User: The target is a WYL domain-containing protein from Ferroplasmaceae, and the binder is a 90-residue minibinder.

Target sequence: MIIASISFREGKLEESDSRSSMELEDIKKTLAYAFLYDFTVNVYTDREEYKFLSIMSIKYNDKGNLFFSGVYLHNNLRVRKNFSWREIRNVNVNIEKDPERSIY

Starting binder: QPIQALLINKLVALAKVGGIEESKLVKQLKKDRKQLKKDDSKKQKKKVVKHMLRFLENNAKHFENLIKRKNSKDLEYFVNKYWQAVKLFQ

This is the structural model for those sequences.
Amino acid sequence: MIIASISFREGKLEESDSRSSMELEDIKKTLAYAFLYDFTVNVYTDREEYKFLSIMSIKYNDKGNLFFSGVYLHNNLRVRKNFSWREIRNVNVNIEKDPERSIY
Amino acid sequence: QPIQALLINKLVALAKVGGIEESKLVKQLKKDRKQLKKDDSKKQKKKVVKHMLRFLENNAKHFENLIKRKNSKDLEYFVNKYWQAVKLFQ
């Protein structure tokens, strides 16, 4: 089983470059996609990486702030983390790749 | 394929579970999905999001009653999830 990482870029899902910065709209679309299909996400801030988060909720308030709550494992313990959009540099979705097919 | 089309796929599936897939609003959503292949402008996407919110708002009590009648945690989960996802793009 192979895990691939994908994200939205200019309206299209494609293989992710986790080193780049993403536009807010692409972050929103990528999170929504993962949320709709119950995929885990990887979140990259300027300081840290958070791998394989399960999305618990996504909110966008009237002031333009995106918040989402995710859960990941740290030393085999479930840890909850809330993210604001300002701290998210990049986000991608973990999908299972069929080794006999394209990336997704 | 714009995210709005993926959201419509989920709302149509929800409507099927809810027994309302033949309603005018669901027919409009299916039309919106087809139209998005031709016109993916911000104006069109905003209009589609308004239609999605209208579907959820107009059928909120229907799904609330269905959730209670069936005691379905899964249905409640998906209804709440789709509300959150659609609101993200309003």
């Amino acid at each position: 089983m192979i895990i691939a990482s994908i994200s939205f870029r200019e309206g299209k899902l494609e293989e992710s470059d986790s080193r780049s910065s993403m536009e807010l709209e692409d972050i929103k679309k990528t999170l929504a996609y993962a949320f709709l299909y119950d995929f885990t996400v990887n979140v990259y801030t300027d300081r840290e990486e958070y791998k394989f988060l399960s999305i618990m909720s996504i909110k966008y308030n009237d002031k333009g702030n995106l918040f989402f709550s995710g859960v990941y494992l740290h030393n085999n313990l479930r840890v909850r983390k809330n993210f604001s959009w300002r701290e998210i540099r990049n986000v991608n979705v973990n999908i299972e790749k069929d080794p006999e097919r394209s990336i997704y | 394929q714009p995210i709005q089309a993926l959201l419509i796929n989920k709302l149509v599936a929800l409507a099927k579970v809810g027994g309302i897939e033949e309603s005018k609003l669901v027919k409009q959503l299916k039309k919106d999905r087809k139209q998005l292949k031709k016109d993916d402008s911000k104006k069109q996407k905003k209009k589609v999001v308004k239609h999605m919110l209208r579907f959820l708002e107009n059928n909120a009590k229907h799904f609330e009653n269905l959730i209670k009648r069936k005691n379905s945690k899964d249905l409640e989960y998906f209804v709440n999830k789709y509300w959150q996802a659609v609101k993200l793009f309003q």

What is the site like?

Advisor: It combines a helical stretch of the target, Lys28 to Tyr37, with the loop residue Asp38 and strand residues including Phe8, Ser57 and Ile58. The binder meets it with helices 1 and 4. All structures and binding effects here are computed, not measured. Each variant is built on the current lead, initially the starting binder, and compared with it.

User: Does Y77M/F89W make a better or a worse binder?

Advisor: A far worse one, as predicted. In helix 4, Tyr77 hydrogen-bonds to target Asp38, and Phe89 rests against target Lys28, Lys29 and Ala32. Methionine lacks the hydroxyl and tryptophan is bulkier, but the variant has no reliable pose to show which matters.

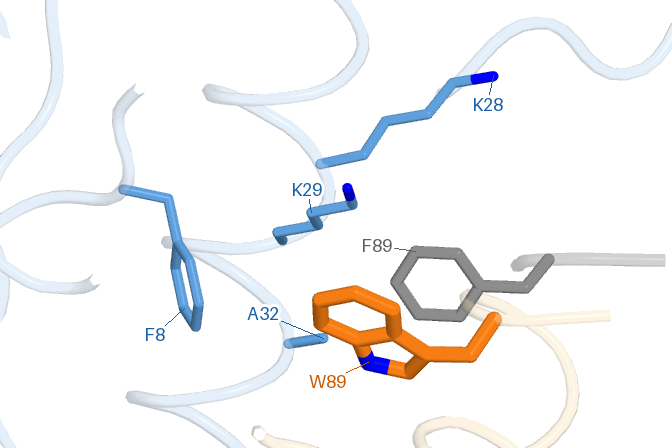
F89W beside target Lys28, Lys29 and Ala32, with the old side chain gray, the new one orange and target residues blue. Throughout, dashed lines are the polar contacts of just the one model drawn; the text counts only contacts that most of the models share.

User: Is binding impaired by I3Q/L88D?

Advisor: Yes, predicted binding is severely impaired. Ile3 in helix 1 contacts target Phe8, Lys29, Ala32 and Tyr33, while Leu88 in helix 4 lies against target Ile58. The variant cannot be placed confidently, perhaps because polar groups suit these greasy contacts poorly.

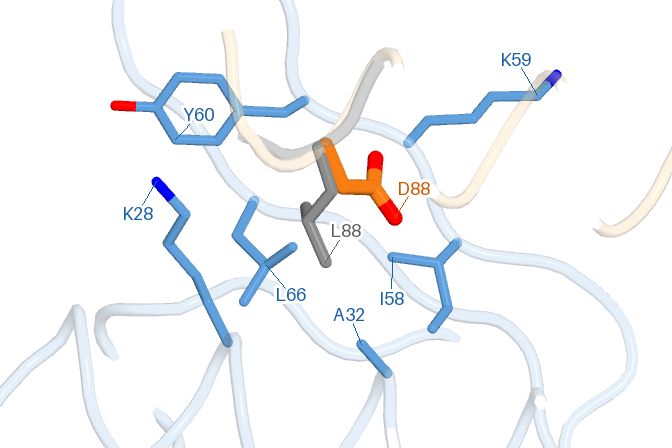
L88D laid onto the earlier pose, near target Lys28, Ile58 and Tyr60.

User: Assume L7I is introduced. Is binding predicted to drop?

Advisor: No, it is predicted to rise sharply, and this becomes the current lead. Either side chain reaches from helix 1 to target Leu36, so the contacts don't explain the gain. Isoleucine's branching may simply fit better.

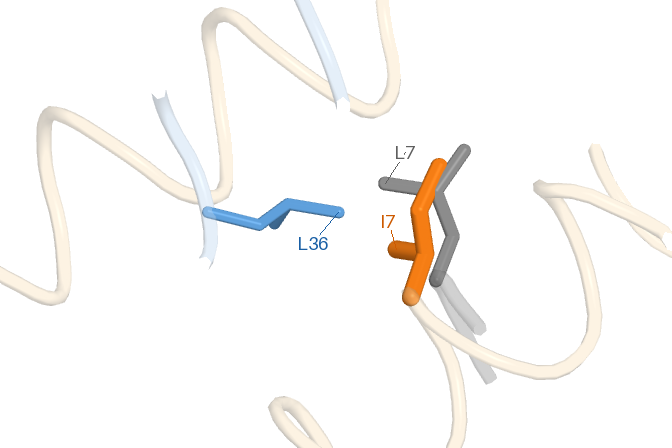
L7I beside target Leu36.

User: Does A13R/D74K do anything to binding?

Advisor: Yes, it strengthens predicted binding, and both substitutions are kept. Neither old residue has a steady target contact. Arg13 in helix 1 now hydrogen-bonds to the backbone of target Ser102 and lies along Ile103 and Tyr104, while Lys74 in helix 4 also reaches that tyrosine. The longer side chains seem to extend the interface, though their contributions can't be separated.

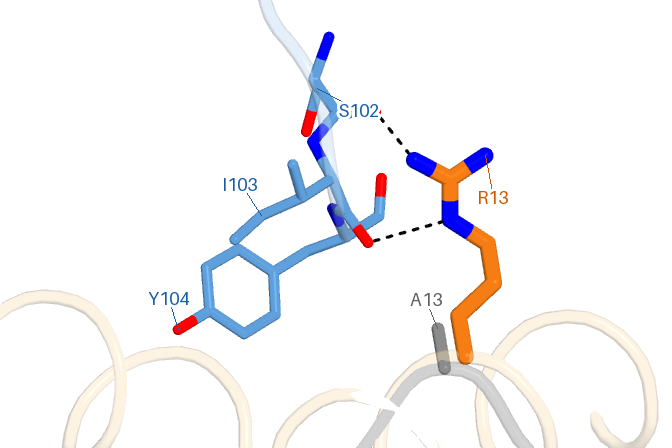
A13R with target Ser102, Ile103 and Tyr104.

User: Is the binder better or worse with Q84K/L88E?

Advisor: Much worse, by prediction. Gln84 in helix 4 contacts target Phe35 and Ser57 and hydrogen-bonds to the Ile58 backbone; lysine retains only Phe35. Binder Leu88 nestles against target Lys28 and Ile58, its backbone bonding to Lys28 and Tyr60, whereas glutamate only grazes the strand. Either loss could be responsible.

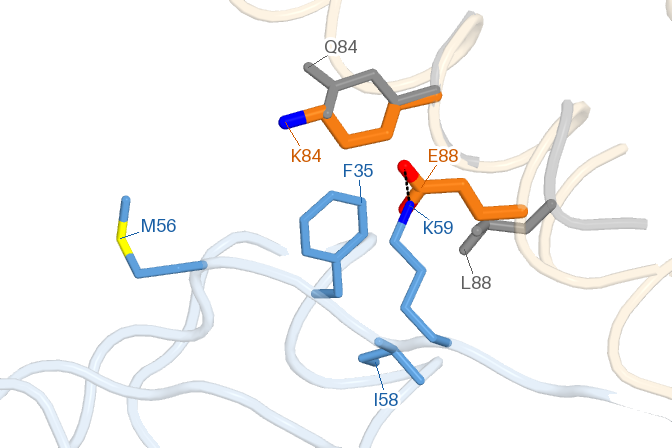
Q84K/L88E near target Phe35 and Ile58, with the old binder laid onto the new pose.

User: Does I3F/K87L impair binding?

Advisor: Yes, heavily in the predictions. Binder position 3 trades target Lys29 for Leu36, and position 87 in helix 4 loses a faint contact with target Tyr60. Binder Arg13 also releases target Ser102 and Ile103, so the larger ring may shift helix 1, though neither substitution is tested alone.

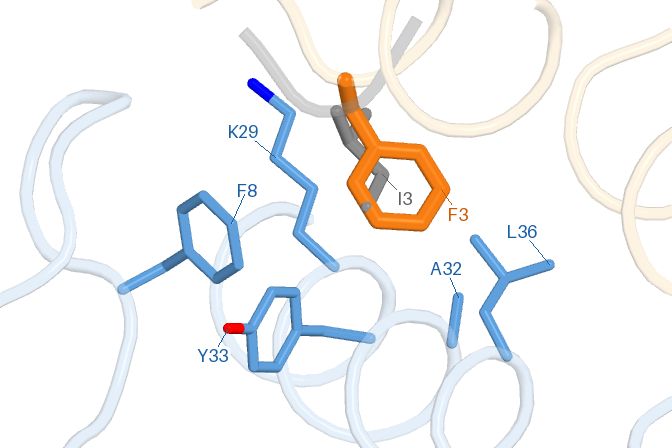
I3F among target Phe8, Lys29, Ala32, Tyr33 and Leu36.

User: With Y82L/L88W, is binding expected to fall?

Advisor: Yes, it is expected to fall. Tyr82 in helix 4 leans on target Leu36, which leucine hardly reaches. Binder Trp88 adds target Lys59 and Phe67 but loses the backbone bond to Tyr60, and binder Arg13 again loses target Ser102 and Ile103. New contacts in one place need not improve the whole.

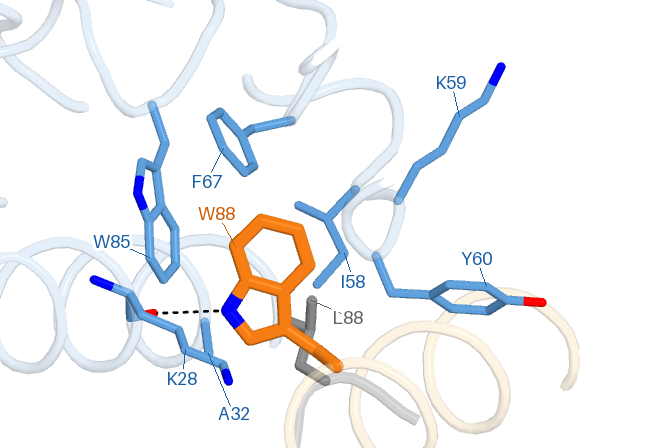
L88W with target Lys28, Ile58, Lys59 and Phe67.

User: Does F78E/A85I affect binding at all?

Advisor: Yes, modelled binding improves, and both helix 4 substitutions join the current lead. Ala85 touches only target Leu36, whereas isoleucine spans Phe35 too. Glu78 gives up the old ring's contact with target Tyr104. Fuller hydrophobic packing plausibly outweighs that loss, but the pair shares the credit.

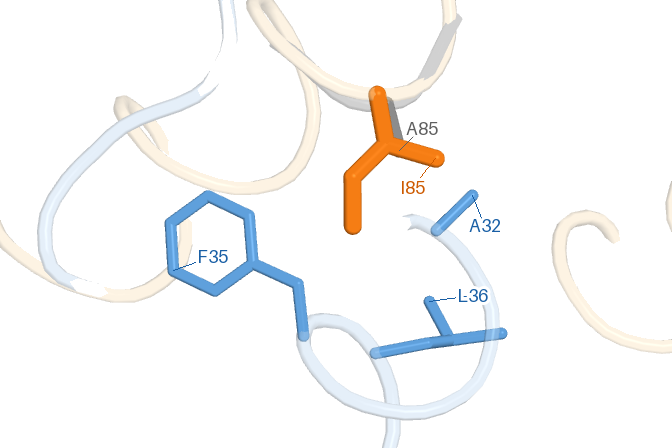
A85I beside target Ala32, Phe35 and Leu36.

User: Would Y77N give a better or a worse binder?

Advisor: Neither; predicted binding stays comparable, and the current lead is unchanged. Binder Tyr77 touches and hydrogen-bonds to target Asp38, while asparagine makes no lasting contact. That bond therefore looks dispensable in this design.

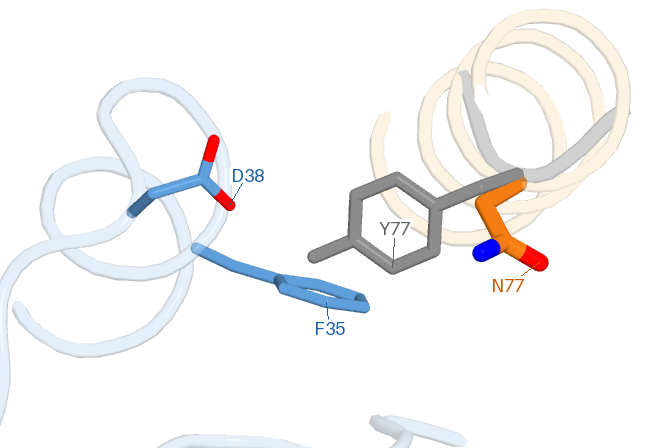
Y77N near target Phe35 and Asp38.

User: Is binding harmed by N9D/D40S?

Advisor: No, it is predicted to be preserved, though neither substitution is adopted. Binder position 9 in helix 1 and position 40 in a loop have no steady target contact before or after, which probably explains the tolerance.

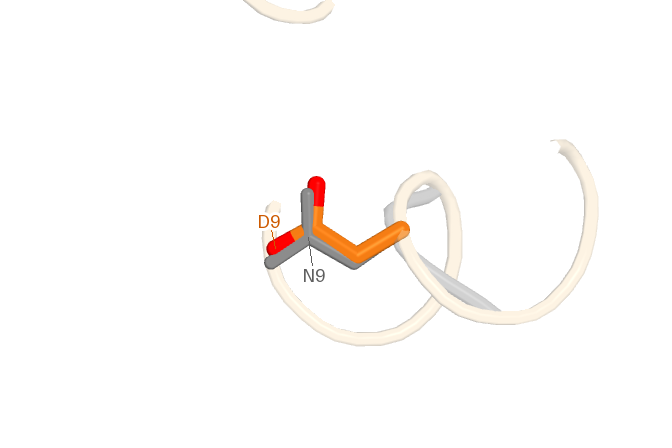
N9D, with no target residue close enough to draw.

User: Suppose Q84E is made. Does predicted binding drop?

Advisor: No, it stays level, and the binder keeps Gln84. Glutamate preserves the contact with target Ser57 and the hydrogen bond to the Ile58 backbone, while packing against Ile58 instead of Phe35. Its glutamine-like shape may let it hold a bond that lysine loses.

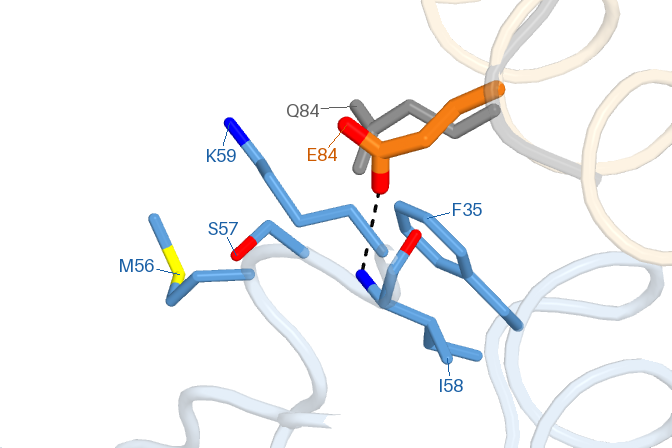
Q84E with target Phe35, Ser57 and Ile58.

User: Does I85L/F89L change binding?

Advisor: Yes, it weakens computed binding. Binder Leu85 still covers target Phe35 and Leu36 and adds Ala32, but Leu89 loses the ring's hold on target Lys28, Lys29 and Ala32. The missing ring is the likelier cause, though it isn't isolated.

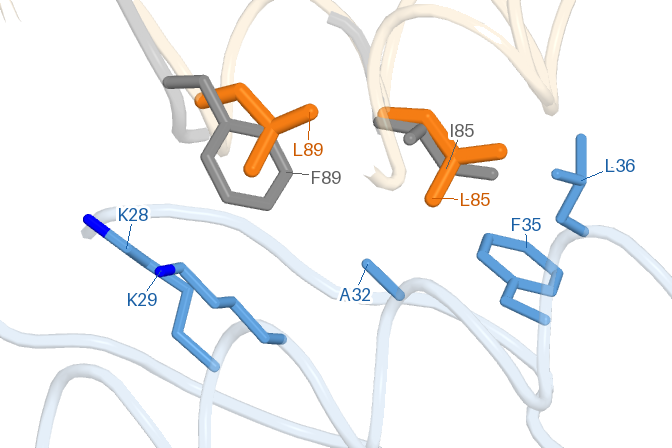
I85L/F89L beside target Lys28, Lys29, Ala32, Phe35 and Leu36.

User: Does K81Y turn this into a better or a worse binder?

Advisor: A far worse one is predicted. From helix 4, Lys81 lies across target Phe35 and Leu36, hydrogen-bonds to their backbones and forms a salt bridge with Asp38. Tyrosine yields no trustworthy pose, presumably because a rigid, neutral ring cannot replace a flexible chain with a positive tip.

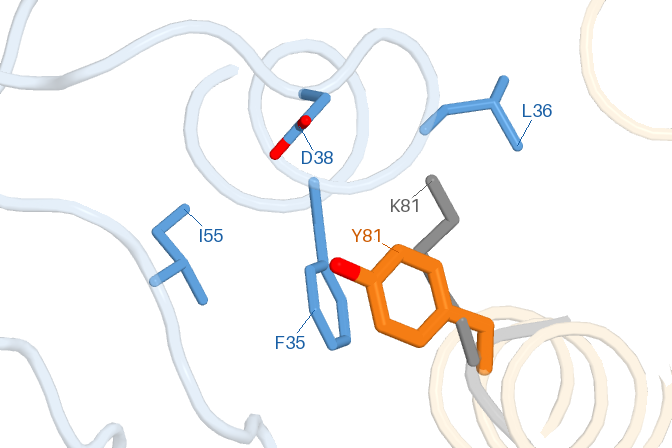
K81Y near target Phe35, Leu36 and Asp38.

User: Is binding impaired by F89R?

Advisor: Yes, the predicted loss is large. Of binder Phe89's partners, target Lys28, Lys29 and Ala32, arginine keeps only Lys29, bringing like charges together. It gains a salt bridge to target Glu25, but binder Leu88 loses its backbone bonds. The salt bridge apparently cannot repay the lost packing and added repulsion.

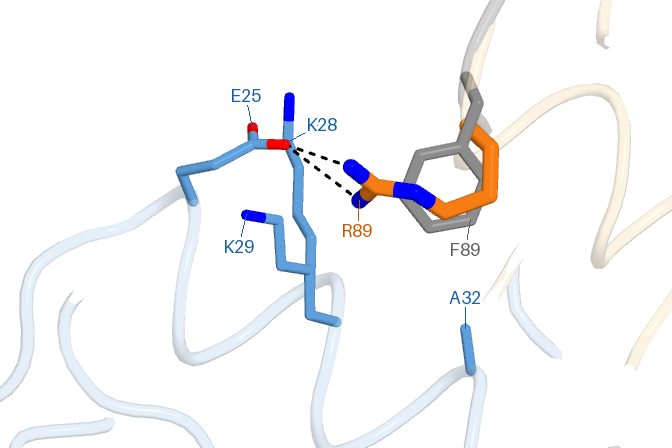
F89R with target Glu25, Lys28, Lys29 and Ala32.

User: If L6F is introduced, is binding expected to decline?

Advisor: No, it is expected to hold steady, so Leu6 stays. This helix 1 leucine contacts target Tyr33, and phenylalanine reaches Leu13 and Tyr37 as well. The contacts don't explain why the wider coverage brings no benefit.

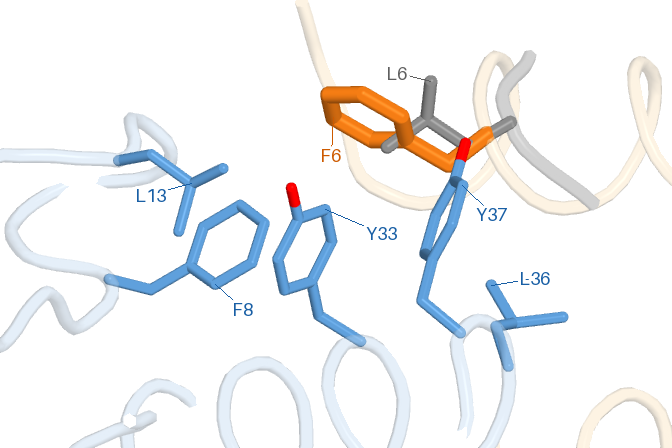
L6F among target Leu13, Tyr33 and Tyr37.

User: Does Y82I do anything to binding?

Advisor: Not really; it is neutral in the predictions and isn't kept. Binder Tyr82 sits against target Leu36, which isoleucine only brushes. The ring seems nonessential, hinting that tryptophan may be the costlier part of Y82L/L88W.

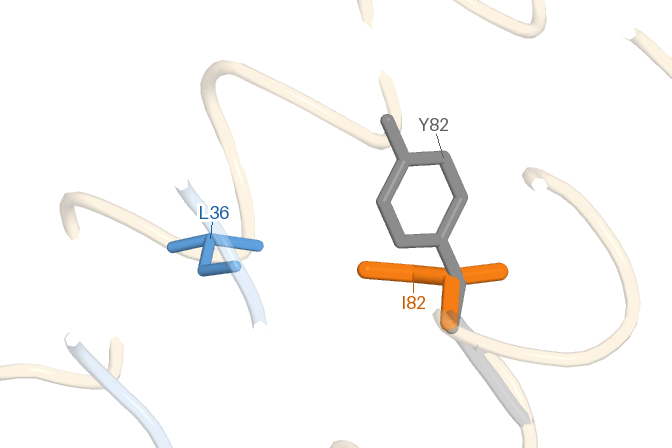
Y82I beside target Leu36.

User: Is a binder with K61D better or worse?

Advisor: Neither; it is modelled as comparable, and Lys61 remains. This helix 3 position makes no stable target contact with either residue, so even a charge reversal appears to matter little.

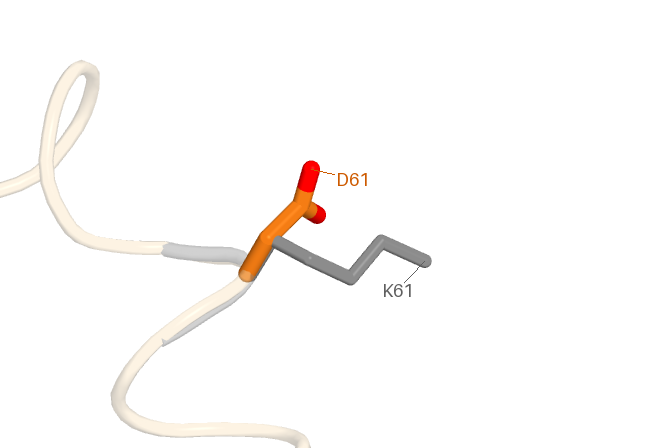
K61D, with no target residue near enough to show.

User: Does binding suffer with L6M/I85F?

Advisor: Yes, it is predicted to suffer greatly. Binder Leu6 meets target Tyr33 and binder Ile85 covers target Phe35 and Leu36, but the variant finds no dependable pose. Since position 6 tolerates phenylalanine, crowding at 85 is a reasonable suspicion, although methionine isn't cleared.

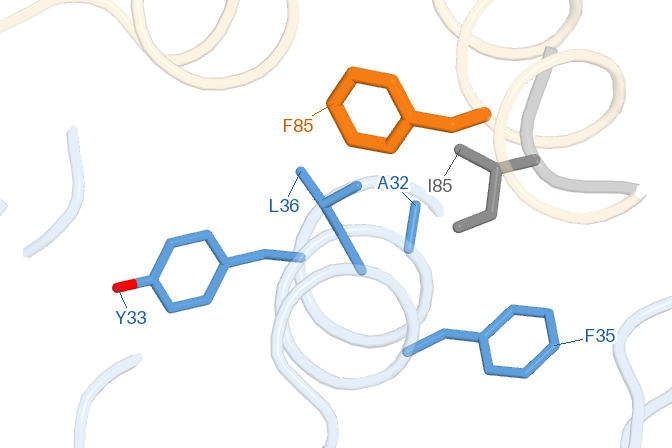
I85F near target Ala32, Tyr33, Phe35 and Leu36.

User: Assume K81E/F89L is made. Is binding predicted to drop?

Advisor: Yes, it is predicted to drop steeply, with no reliable placement on the target. Glutamate replaces binder Lys81's attraction to target Asp38 with likely repulsion, and leucine removes the ring lying against target Lys28, Lys29 and Ala32. Both may contribute.

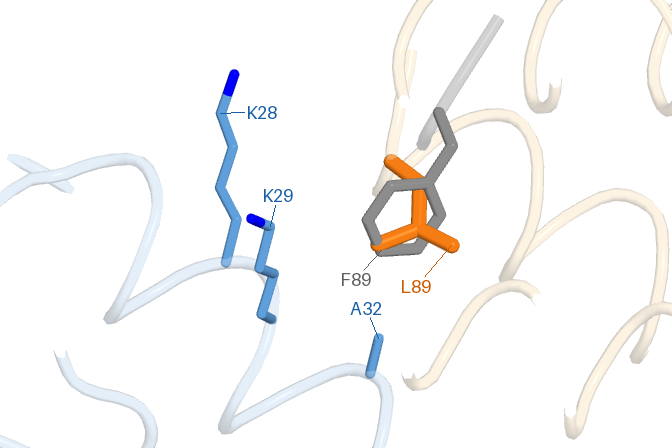
F89L beside target Lys28, Lys29 and Ala32.

User: Which design is best overall?

Advisor: The one carrying L7I/A13R/D74K/F78E/A85I. It is predicted to bind far better than the starting binder, with a confidently modelled interface.

Final binder: QPIQALIINKLVRLAKVGGIEESKLVKQLKKDRKQLKKDDSKKQKKKVVKHMLRFLENNAKHFENLIKRKNSKKLEYEVNKYWQIVKLFQ

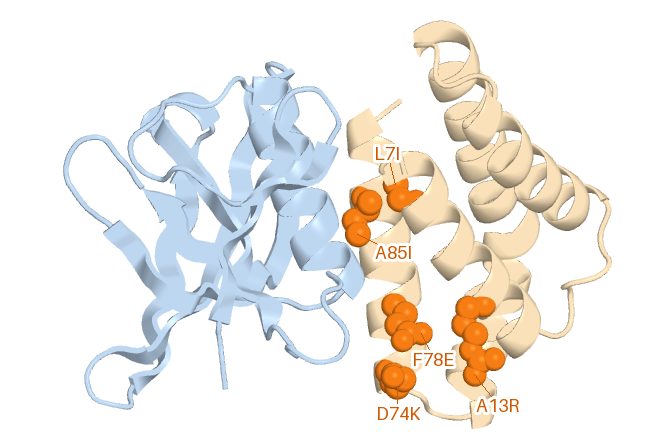
The final complex, with the target pale blue, the binder pale orange and side chains that differ from the start as orange spheres.

User: What does this target want from a binder?

Advisor: The predictions favor well-fitted hydrophobic side chains around target Phe35 and Leu36, with isoleucine at binder positions 7 and 85. They favor keeping Ile3 against target Phe8 and Tyr33, Leu88 against target Ile58, and Phe89 against target Lys28, Lys29 and Ala32.

For polar contacts, they favor Lys81 facing target Asp38, and glutamine or glutamate at 84 to bond with the target strand. Arg13 and Lys74 help as a pair, while binder positions 6, 9, 40, 61, 77 and 82 each tolerate some change.

They argue against tyrosine at 81 and arginine at 89. Less directly, paired substitutions warn against acids at 81 or 88, lysine at 84, leucine or tryptophan at 89, and large rings at 3, 85 or 88.